# Nanobody design against a Sporomusaceae L7Ae/L30e/S12e/Gadd45 family ribosomal protein

Target sequence: MSLQEQRVISLLGLAQRAGRLISGEVAVRKAMQQKKVELLLIAADASANTRKSYQDAAAYYGVTYILFSSKLEMGEGIGKAHRAAVALTDKGFAARVQELVRQSEMNMGVD

Starting nanobody, numbered sequentially like the target: EVQLVESGGGLVEAGGSLRLSCVASGLRFSTYAMAWFRQVPGQEREFVSHIGEDGDSKYYADSVKGRFTISRDNAKNAMYLQMNELKPDDTAVYYCAATRLQPPGRLTESQAYFWGQGTQVTVSS

A model of the two together, with the target as the first chain:
Amino acid sequence: MSLQEQRVISLLGLAQRAGRLISGEVAVRKAMQQKKVELLLIAADASANTRKSYQDAAAYYGVTYILFSSKLEMGEGIGKAHRAAVALTDKGFAARVQELVRQSEMNMGVD
Amino acid sequence: EVQLVESGGGLVEAGGSLRLSCVASGLRFSTYAMAWFRQVPGQEREFVSHIGEDGDSKYYADSVKGRFTISRDNAKNAMYLQMNELKPDDTAVYYCAATRLQPPGRLTESQAYFWGQGTQVTVSS
Repeated sequence: MSLQEQRVISLLGLAQRAGRLISGEVAVRKAMQQKKVELLLIAADASANTRKSYQDAAAYYGVTYILFSSKLEMGEGIGKAHRAAVALTDKGFAARVQELVRQSEMNMGVD
Repeated sequence: EVQLVESGGGLVEAGGSLRLSCVASGLRFSTYAMAWFRQVPGQEREFVSHIGEDGDSKYYADSVKGRFTISRDNAKNAMYLQMNELKPDDTAVYYCAATRLQPPGRLTESQAYFWGQGTQVTVSS
């Protein structure tokens, strides 16, 4: 796992401890229905059916998502078992995650 | 190094058709949403269309709905824009853009990570 991926996972852990992250299928879907979700992360290794279900819900409720990491890494990062998806409910955490992902893809290296 | 290379632009009569291509390299194409923007000199870039990583989530600006069709071929690392019923108002430089974000609708210019150099489309009346 890259350093930037580790930084995102650590930030998910912080968001969980701050009460700004929701996980679990029922809770995540309810949060999207309630317009509380600022960013949805879907595990890149989730089954095709699971990914499609979350993708369709995100499109319907107007939620931006990213395919990210794995069920194992996301679950462990927030102190839980495997998690196919996690939802950030805070604009600050969502913006920071998006920026870290952008930096990783653009190879804006820091030495 | 990430590169996005557009092709397929040119001069066409109003009512005609063109097919734009964007070939990507240096990125994991299947994890990216891909988009087309266009720009007339002296104006801001305008969103045209985007397609999600799954190839099924497609979005269009109102000005092009029903005339343009976006598609992608992940095996070729390519995205396409089929442009039918072209109008003089479609004249612009068309840019390919890429992002890891999968927005539920219009992709904004600030969300794009990478941009191509553009291809000119000119529609004569």

All structures and binding changes described here are computed predictions, not experimental observations.

1. With E53->I, L101->M and F114->K, computed binding goes down relative to the starting design, the first reference. In CDR2, I53 still touches target L67 but cannot make the glutamate's hydrogen bonds to target Q55 and Y65. In CDR3, M101 adds contact with target V101, while K114 gives up target M106 and bonds to the E105 backbone. The lost contacts may outweigh the new ones.

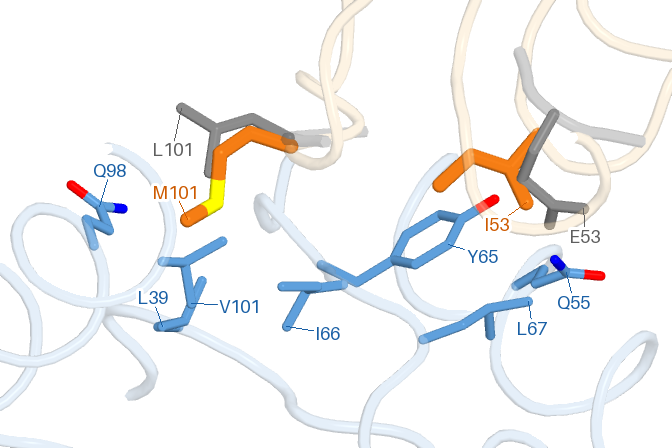
L101->M and E53->I near target Q55, Y65, L67 and Q98, with old side chains gray, new ones orange and target residues blue. Throughout, dashed lines are the polar contacts of just the one model drawn; some don't hold up in repeat predictions, and the text doesn't count them.

2. The CDR3 mutations L101->D, A112->S and Y113->N send computed binding sharply down. No reliable complex is predicted. In the reference, L101 rests against target I66 and Q98, the A112 backbone bonds to target R102, and Y113 lies against target R102 and E105. Small polar replacements for the leucine and tyrosine plausibly cover these surfaces poorly.

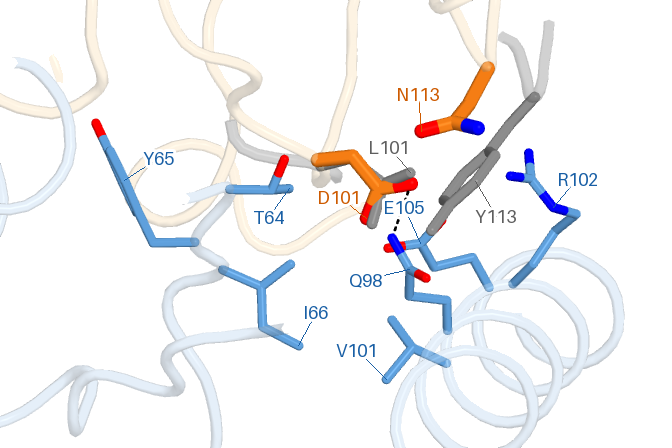
L101->D and Y113->N with target I66, Q98, R102 and E105.

3. D54->A with S110->T is inferior by the score. CDR2 residue 54 loses only a glancing contact with target Q55, and T110 in CDR3 keeps the backbone hydrogen bond to target R102. The contacts do not explain the drop.

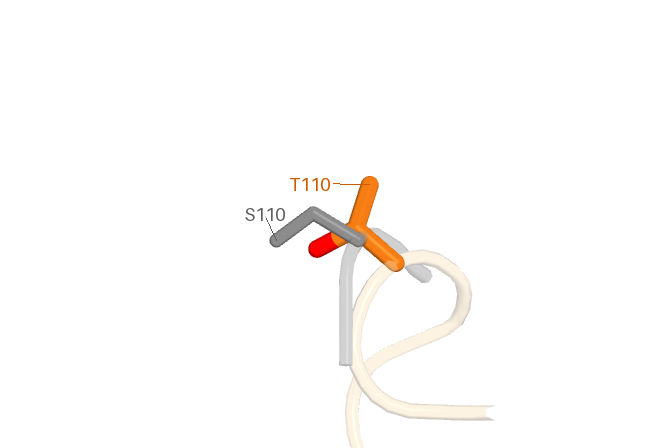
S110->T, with no target residue close enough to be drawn.

4. Computed binding falls with R100->F, Q102->Y and F114->I, all in CDR3. F100 lies against target I66, Q98, V101 and R102, but cannot reproduce the arginine's salt bridge to E105 or its hydrogen bond to the L67 backbone. Y102 keeps the backbone pairing with target Y65 and reaches L67, while I114 loses steady contact. Added aromatic surface apparently fails to offset the losses.

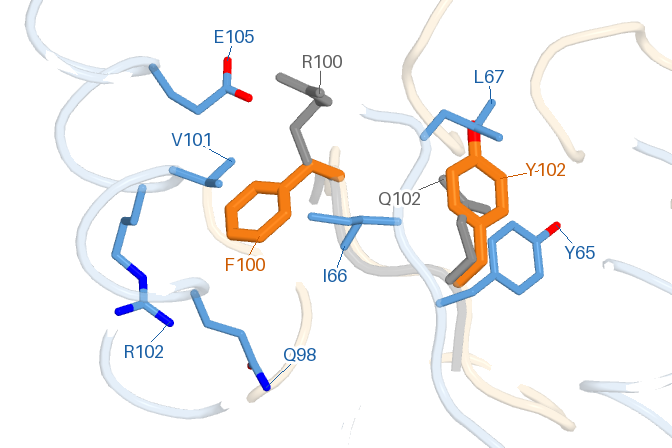
R100->F and Q102->Y with target Y65, L67, V101 and E105.

5. Y32->F, A112->Y and Y113->M give a design far inferior by the score, and its placement on the target becomes uncertain. Phenylalanine lacks the hydroxyl with which Y32, in CDR1, can hydrogen bond to target E105. The other mutations add bulk and remove a ring beside target R102. Any of them could be responsible.

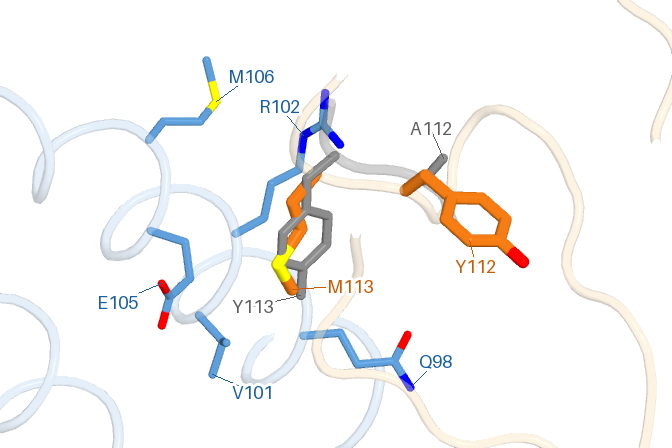
Y113->M and A112->Y with target R102, E105 and M106.

6. On its own, L101->M lowers computed binding steeply and leaves no dependable binding geometry. Branched leucine may fit against target I66 and Q98 better than flexible methionine. However, M101 did settle there alongside other mutations in step 1, so its effect seems to depend on context.

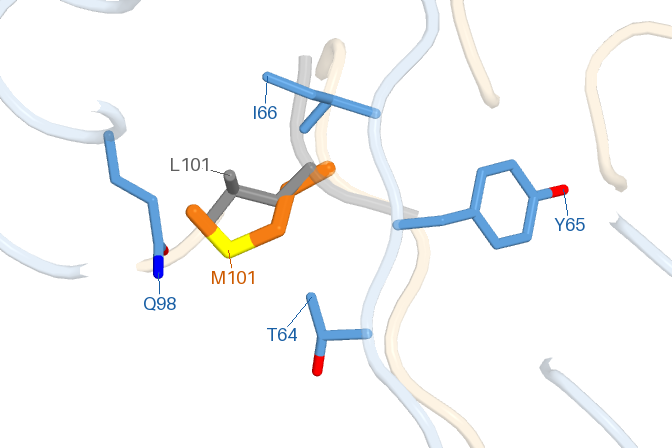
L101->M with target I66 and Q98.

7. Q102->N makes computed binding go up. The residue keeps its backbone pairing with Y65 in the target's strand, and the shorter amide adds a hydrogen bond to that tyrosine. This closer polar fit probably explains the gain, which comes even though binder E53 loses its bonds to target Q55 and Y65. The N102 design becomes the reference.

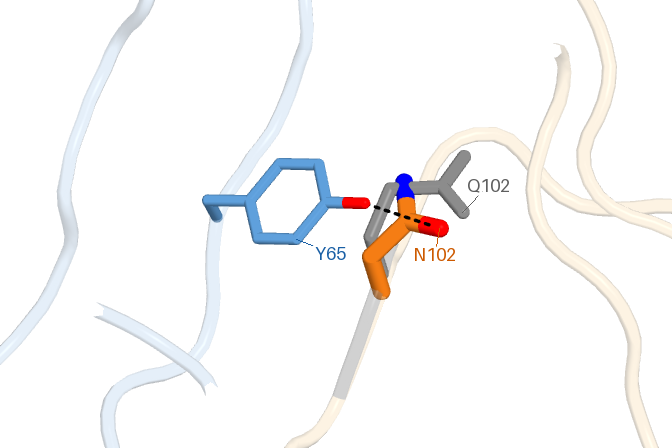
Q102->N beside target Y65.

8. With E53->T, R106->P and Y113->D, computed binding drops a long way. T53 hydrogen bonds to target Q55 and Y65. D113 forms a salt bridge with target R102 but loses the tyrosine's contact with E105, a residue its charge could repel. Binder position 106, in CDR3, has no steady contact before or after, though proline might distort the loop.

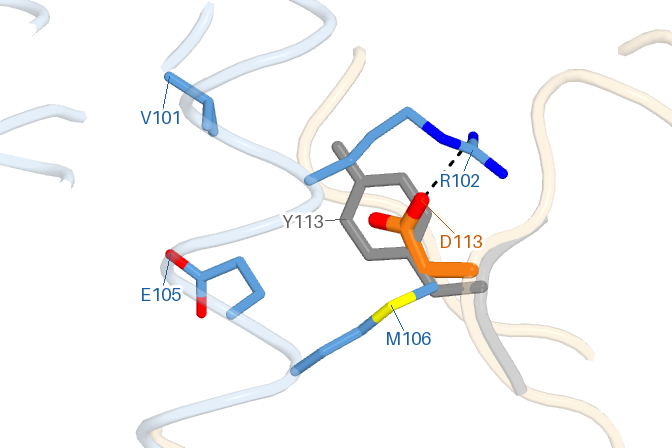
Y113->D with target R102 and E105.

9. L101->N with P104->Y is much inferior by the score, yielding no trustworthy model of the complex. In the reference, L101 touches target Q98, and P104 in CDR3 nestles against the target loop G62, V63 and T64. A polar residue at 101 or a large ring in place of the compact proline could each upset that fit.

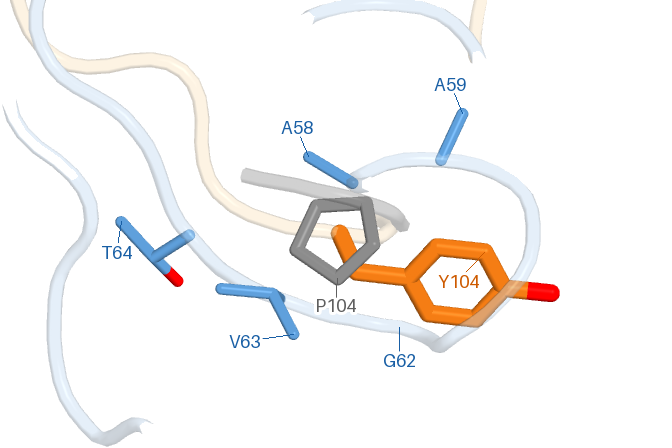
P104->Y with target G62, V63 and T64.

10. Computed binding goes down with R100->K, Y113->N and F114->L. Lysine keeps the charge, yet loses the arginine's salt bridge to target E105 and its bond to the L67 backbone. N113 hydrogen bonds to target E105, while binder Y32 stops doing so, and L114 no longer rests on target M106. Arginine's longer, forked head may be what lets it link strand and helix.

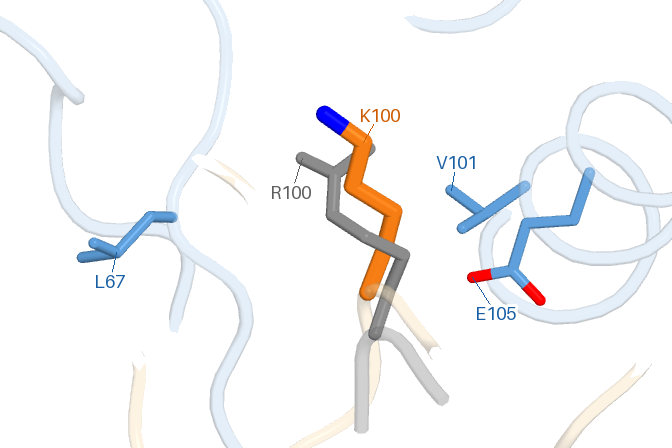
R100->K with target L67, V101 and E105.

11. E53->S with N102->Q is inferior by the score. S53 only brushes target L67, where the glutamate made firm contact. The restored glutamine keeps the backbone pairing with target Y65 but loses the extra hydrogen bond, consistent with step 7.

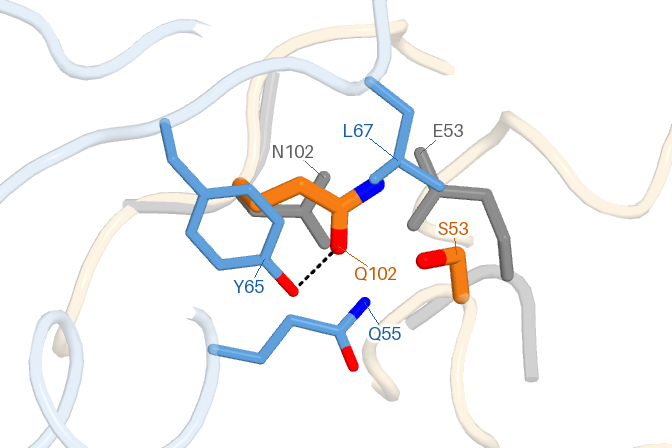
N102->Q and E53->S with target Q55, Y65 and L67.

12. N102->G alone brings a large fall in computed binding. The backbone pairing with target Y65 survives, but the side-chain contacts vanish. Binder R100 also loses target L67 and V101 while gaining I66, and P104 loses target G62. The asparagine therefore seems to help position the surrounding loop, which glycine may leave too flexible.

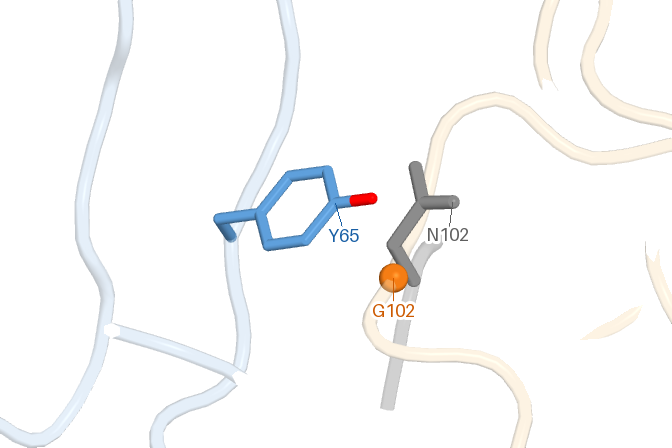
N102->G beside target Y65.

13. P104->M and F114->W take computed binding far down, and the nanobody cannot be placed reliably. Both enlarge a contacting side chain, at the target's G62 to T64 loop and at its M106 respectively. Crowding or loss of proline's rigidity is plausible, but the two mutations are not separated.

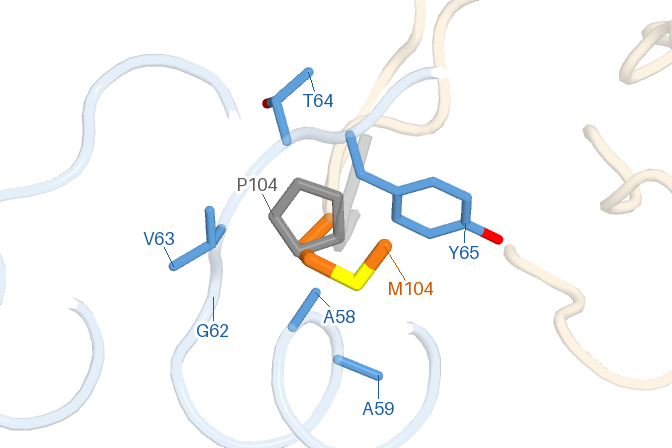
P104->M with target G62, V63 and T64.

14. The single CDR2 mutation S57->R lowers computed binding. Serine only grazes target Y65, whereas arginine reaches target Q55 but forms no salt bridge with D56. The added contact does not explain the decline, though confining a long charged chain without a partner may be costly.

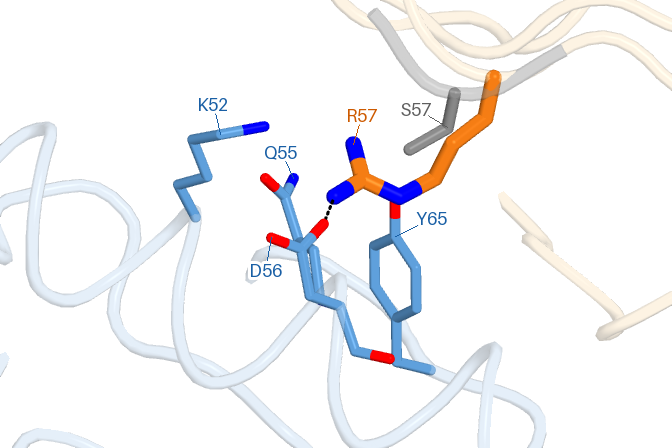
S57->R with target K52, Q55, D56 and Y65.

15. Together, S57->N, N102->Q and Y113->F are far inferior by the score. N57 makes no steady contact, Q102 again loses the extra bond to target Y65, and F113 keeps the tyrosine's contacts while adding target V101. Binder E53 regains its hydrogen bonds, and binder D56 pairs with target K52. These contacts leave the size of the drop unexplained.

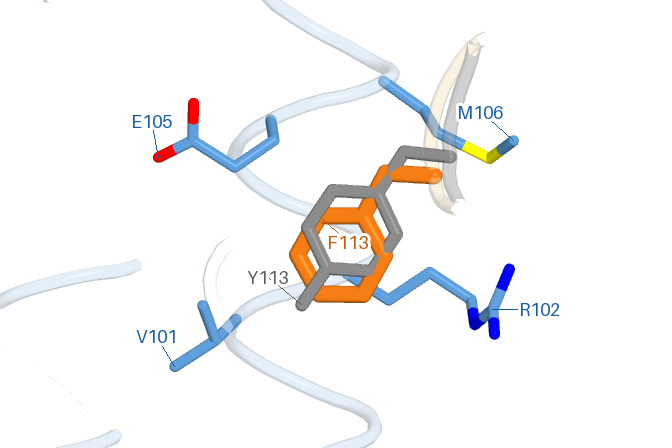
Y113->F with target V101, R102 and E105.

16. With T31->L and E53->T, computed binding goes up. In CDR1, leucine reaches target L67, where threonine had no steady contact. T53 also touches L67 and hydrogen bonds to target Q55 and Y65, as in step 8. Salt bridges appear from binder R28 to target E105 and from binder D54 to target K52, although D54 also nears the like-charged target D56. Nonpolar cover for L67 with polar bonds beside it may explain the gain. Both mutations enter the reference.

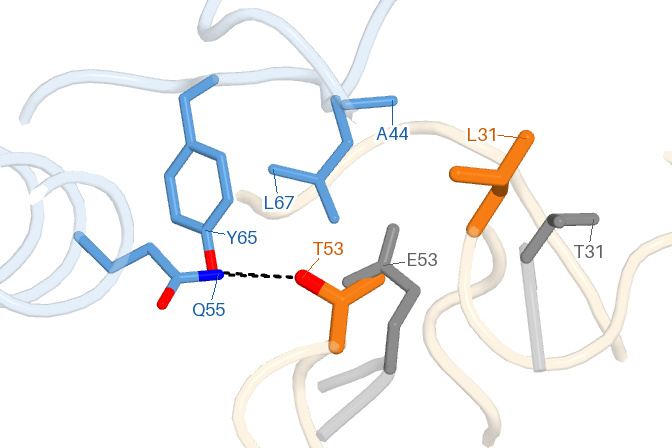
E53->T and T31->L with target Q55, Y65 and L67.

17. Y32->H, G52->L and P103->I produce a design superior by the score. H32 keeps the hydrogen bond to target E105 with less surface contact. L52 in CDR2 and I103 in CDR3 only skim target Y65 and T64 respectively. Binder D54 and P104 gain contact with target Q55 and A59, while the T53 bond to target Y65 and the D54 salt bridge disappear. The benefit may come from reshaped loops, with no single mutation clearly responsible. All three are kept.

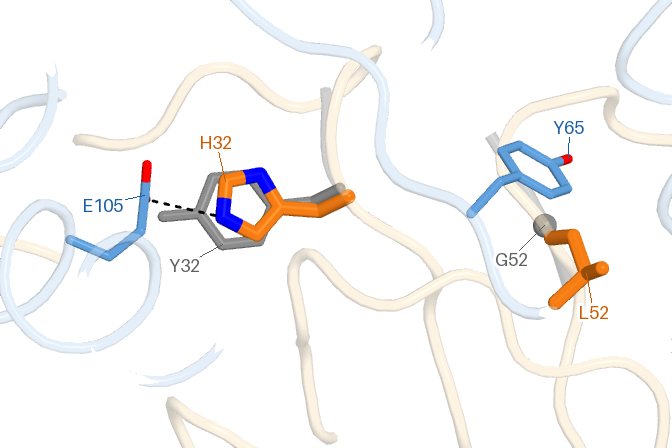
Y32->H and G52->L with target Y65 and E105.

The best design overall carries T31->L, Y32->H, G52->L, E53->T, Q102->N and P103->I. Its computed binding is far above that of the start, and its interface is predicted with confidence.

Final sequence: EVQLVESGGGLVEAGGSLRLSCVASGLRFSLHAMAWFRQVPGQEREFVSHILTDGDSKYYADSVKGRFTISRDNAKNAMYLQMNELKPDDTAVYYCAATRLNIPGRLTESQAYFWGQGTQVTVSS

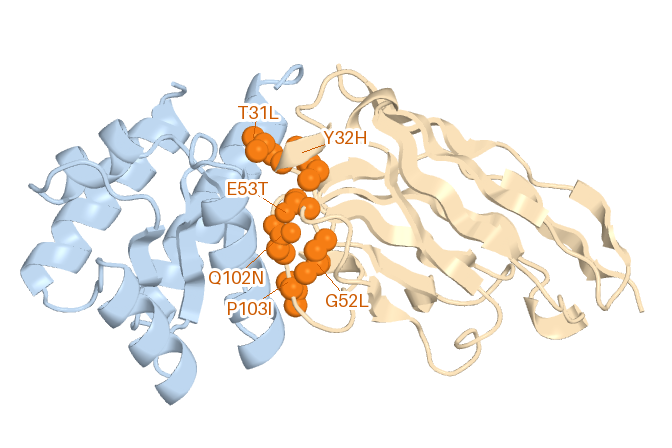
The final complex, with the target pale blue, the nanobody pale orange and side chains that differ from the start as orange spheres.

The predictions favor a binder that spans the target's Y65 to L67 strand and its Q98 to M106 helix, mainly through CDR3. The best-supported choice is asparagine at binder position 102, pairing with target Y65 through both backbone and side chain. Leucine at 101, against target Q98, is also favored. Evidence from combined mutations supports arginine at 100 to link target L67 and E105, compact proline at 104 against the G62 loop, and Y113 and F114 along the helix, where the backbones of binder 110 and 112 bond to target R102.

From the other loops, the predictions favor leucine at 31 and threonine at 53 around target L67, and a hydrogen-bonding side chain at 32 facing target E105. They disfavor glycine or glutamine at 102, methionine at 101 and arginine at 57. Replacing R100, enlarging P104 or changing Y113 or F114 also accompanies lower computed binding, always together with other mutations, and a new contact or salt bridge is no guarantee of a predicted gain.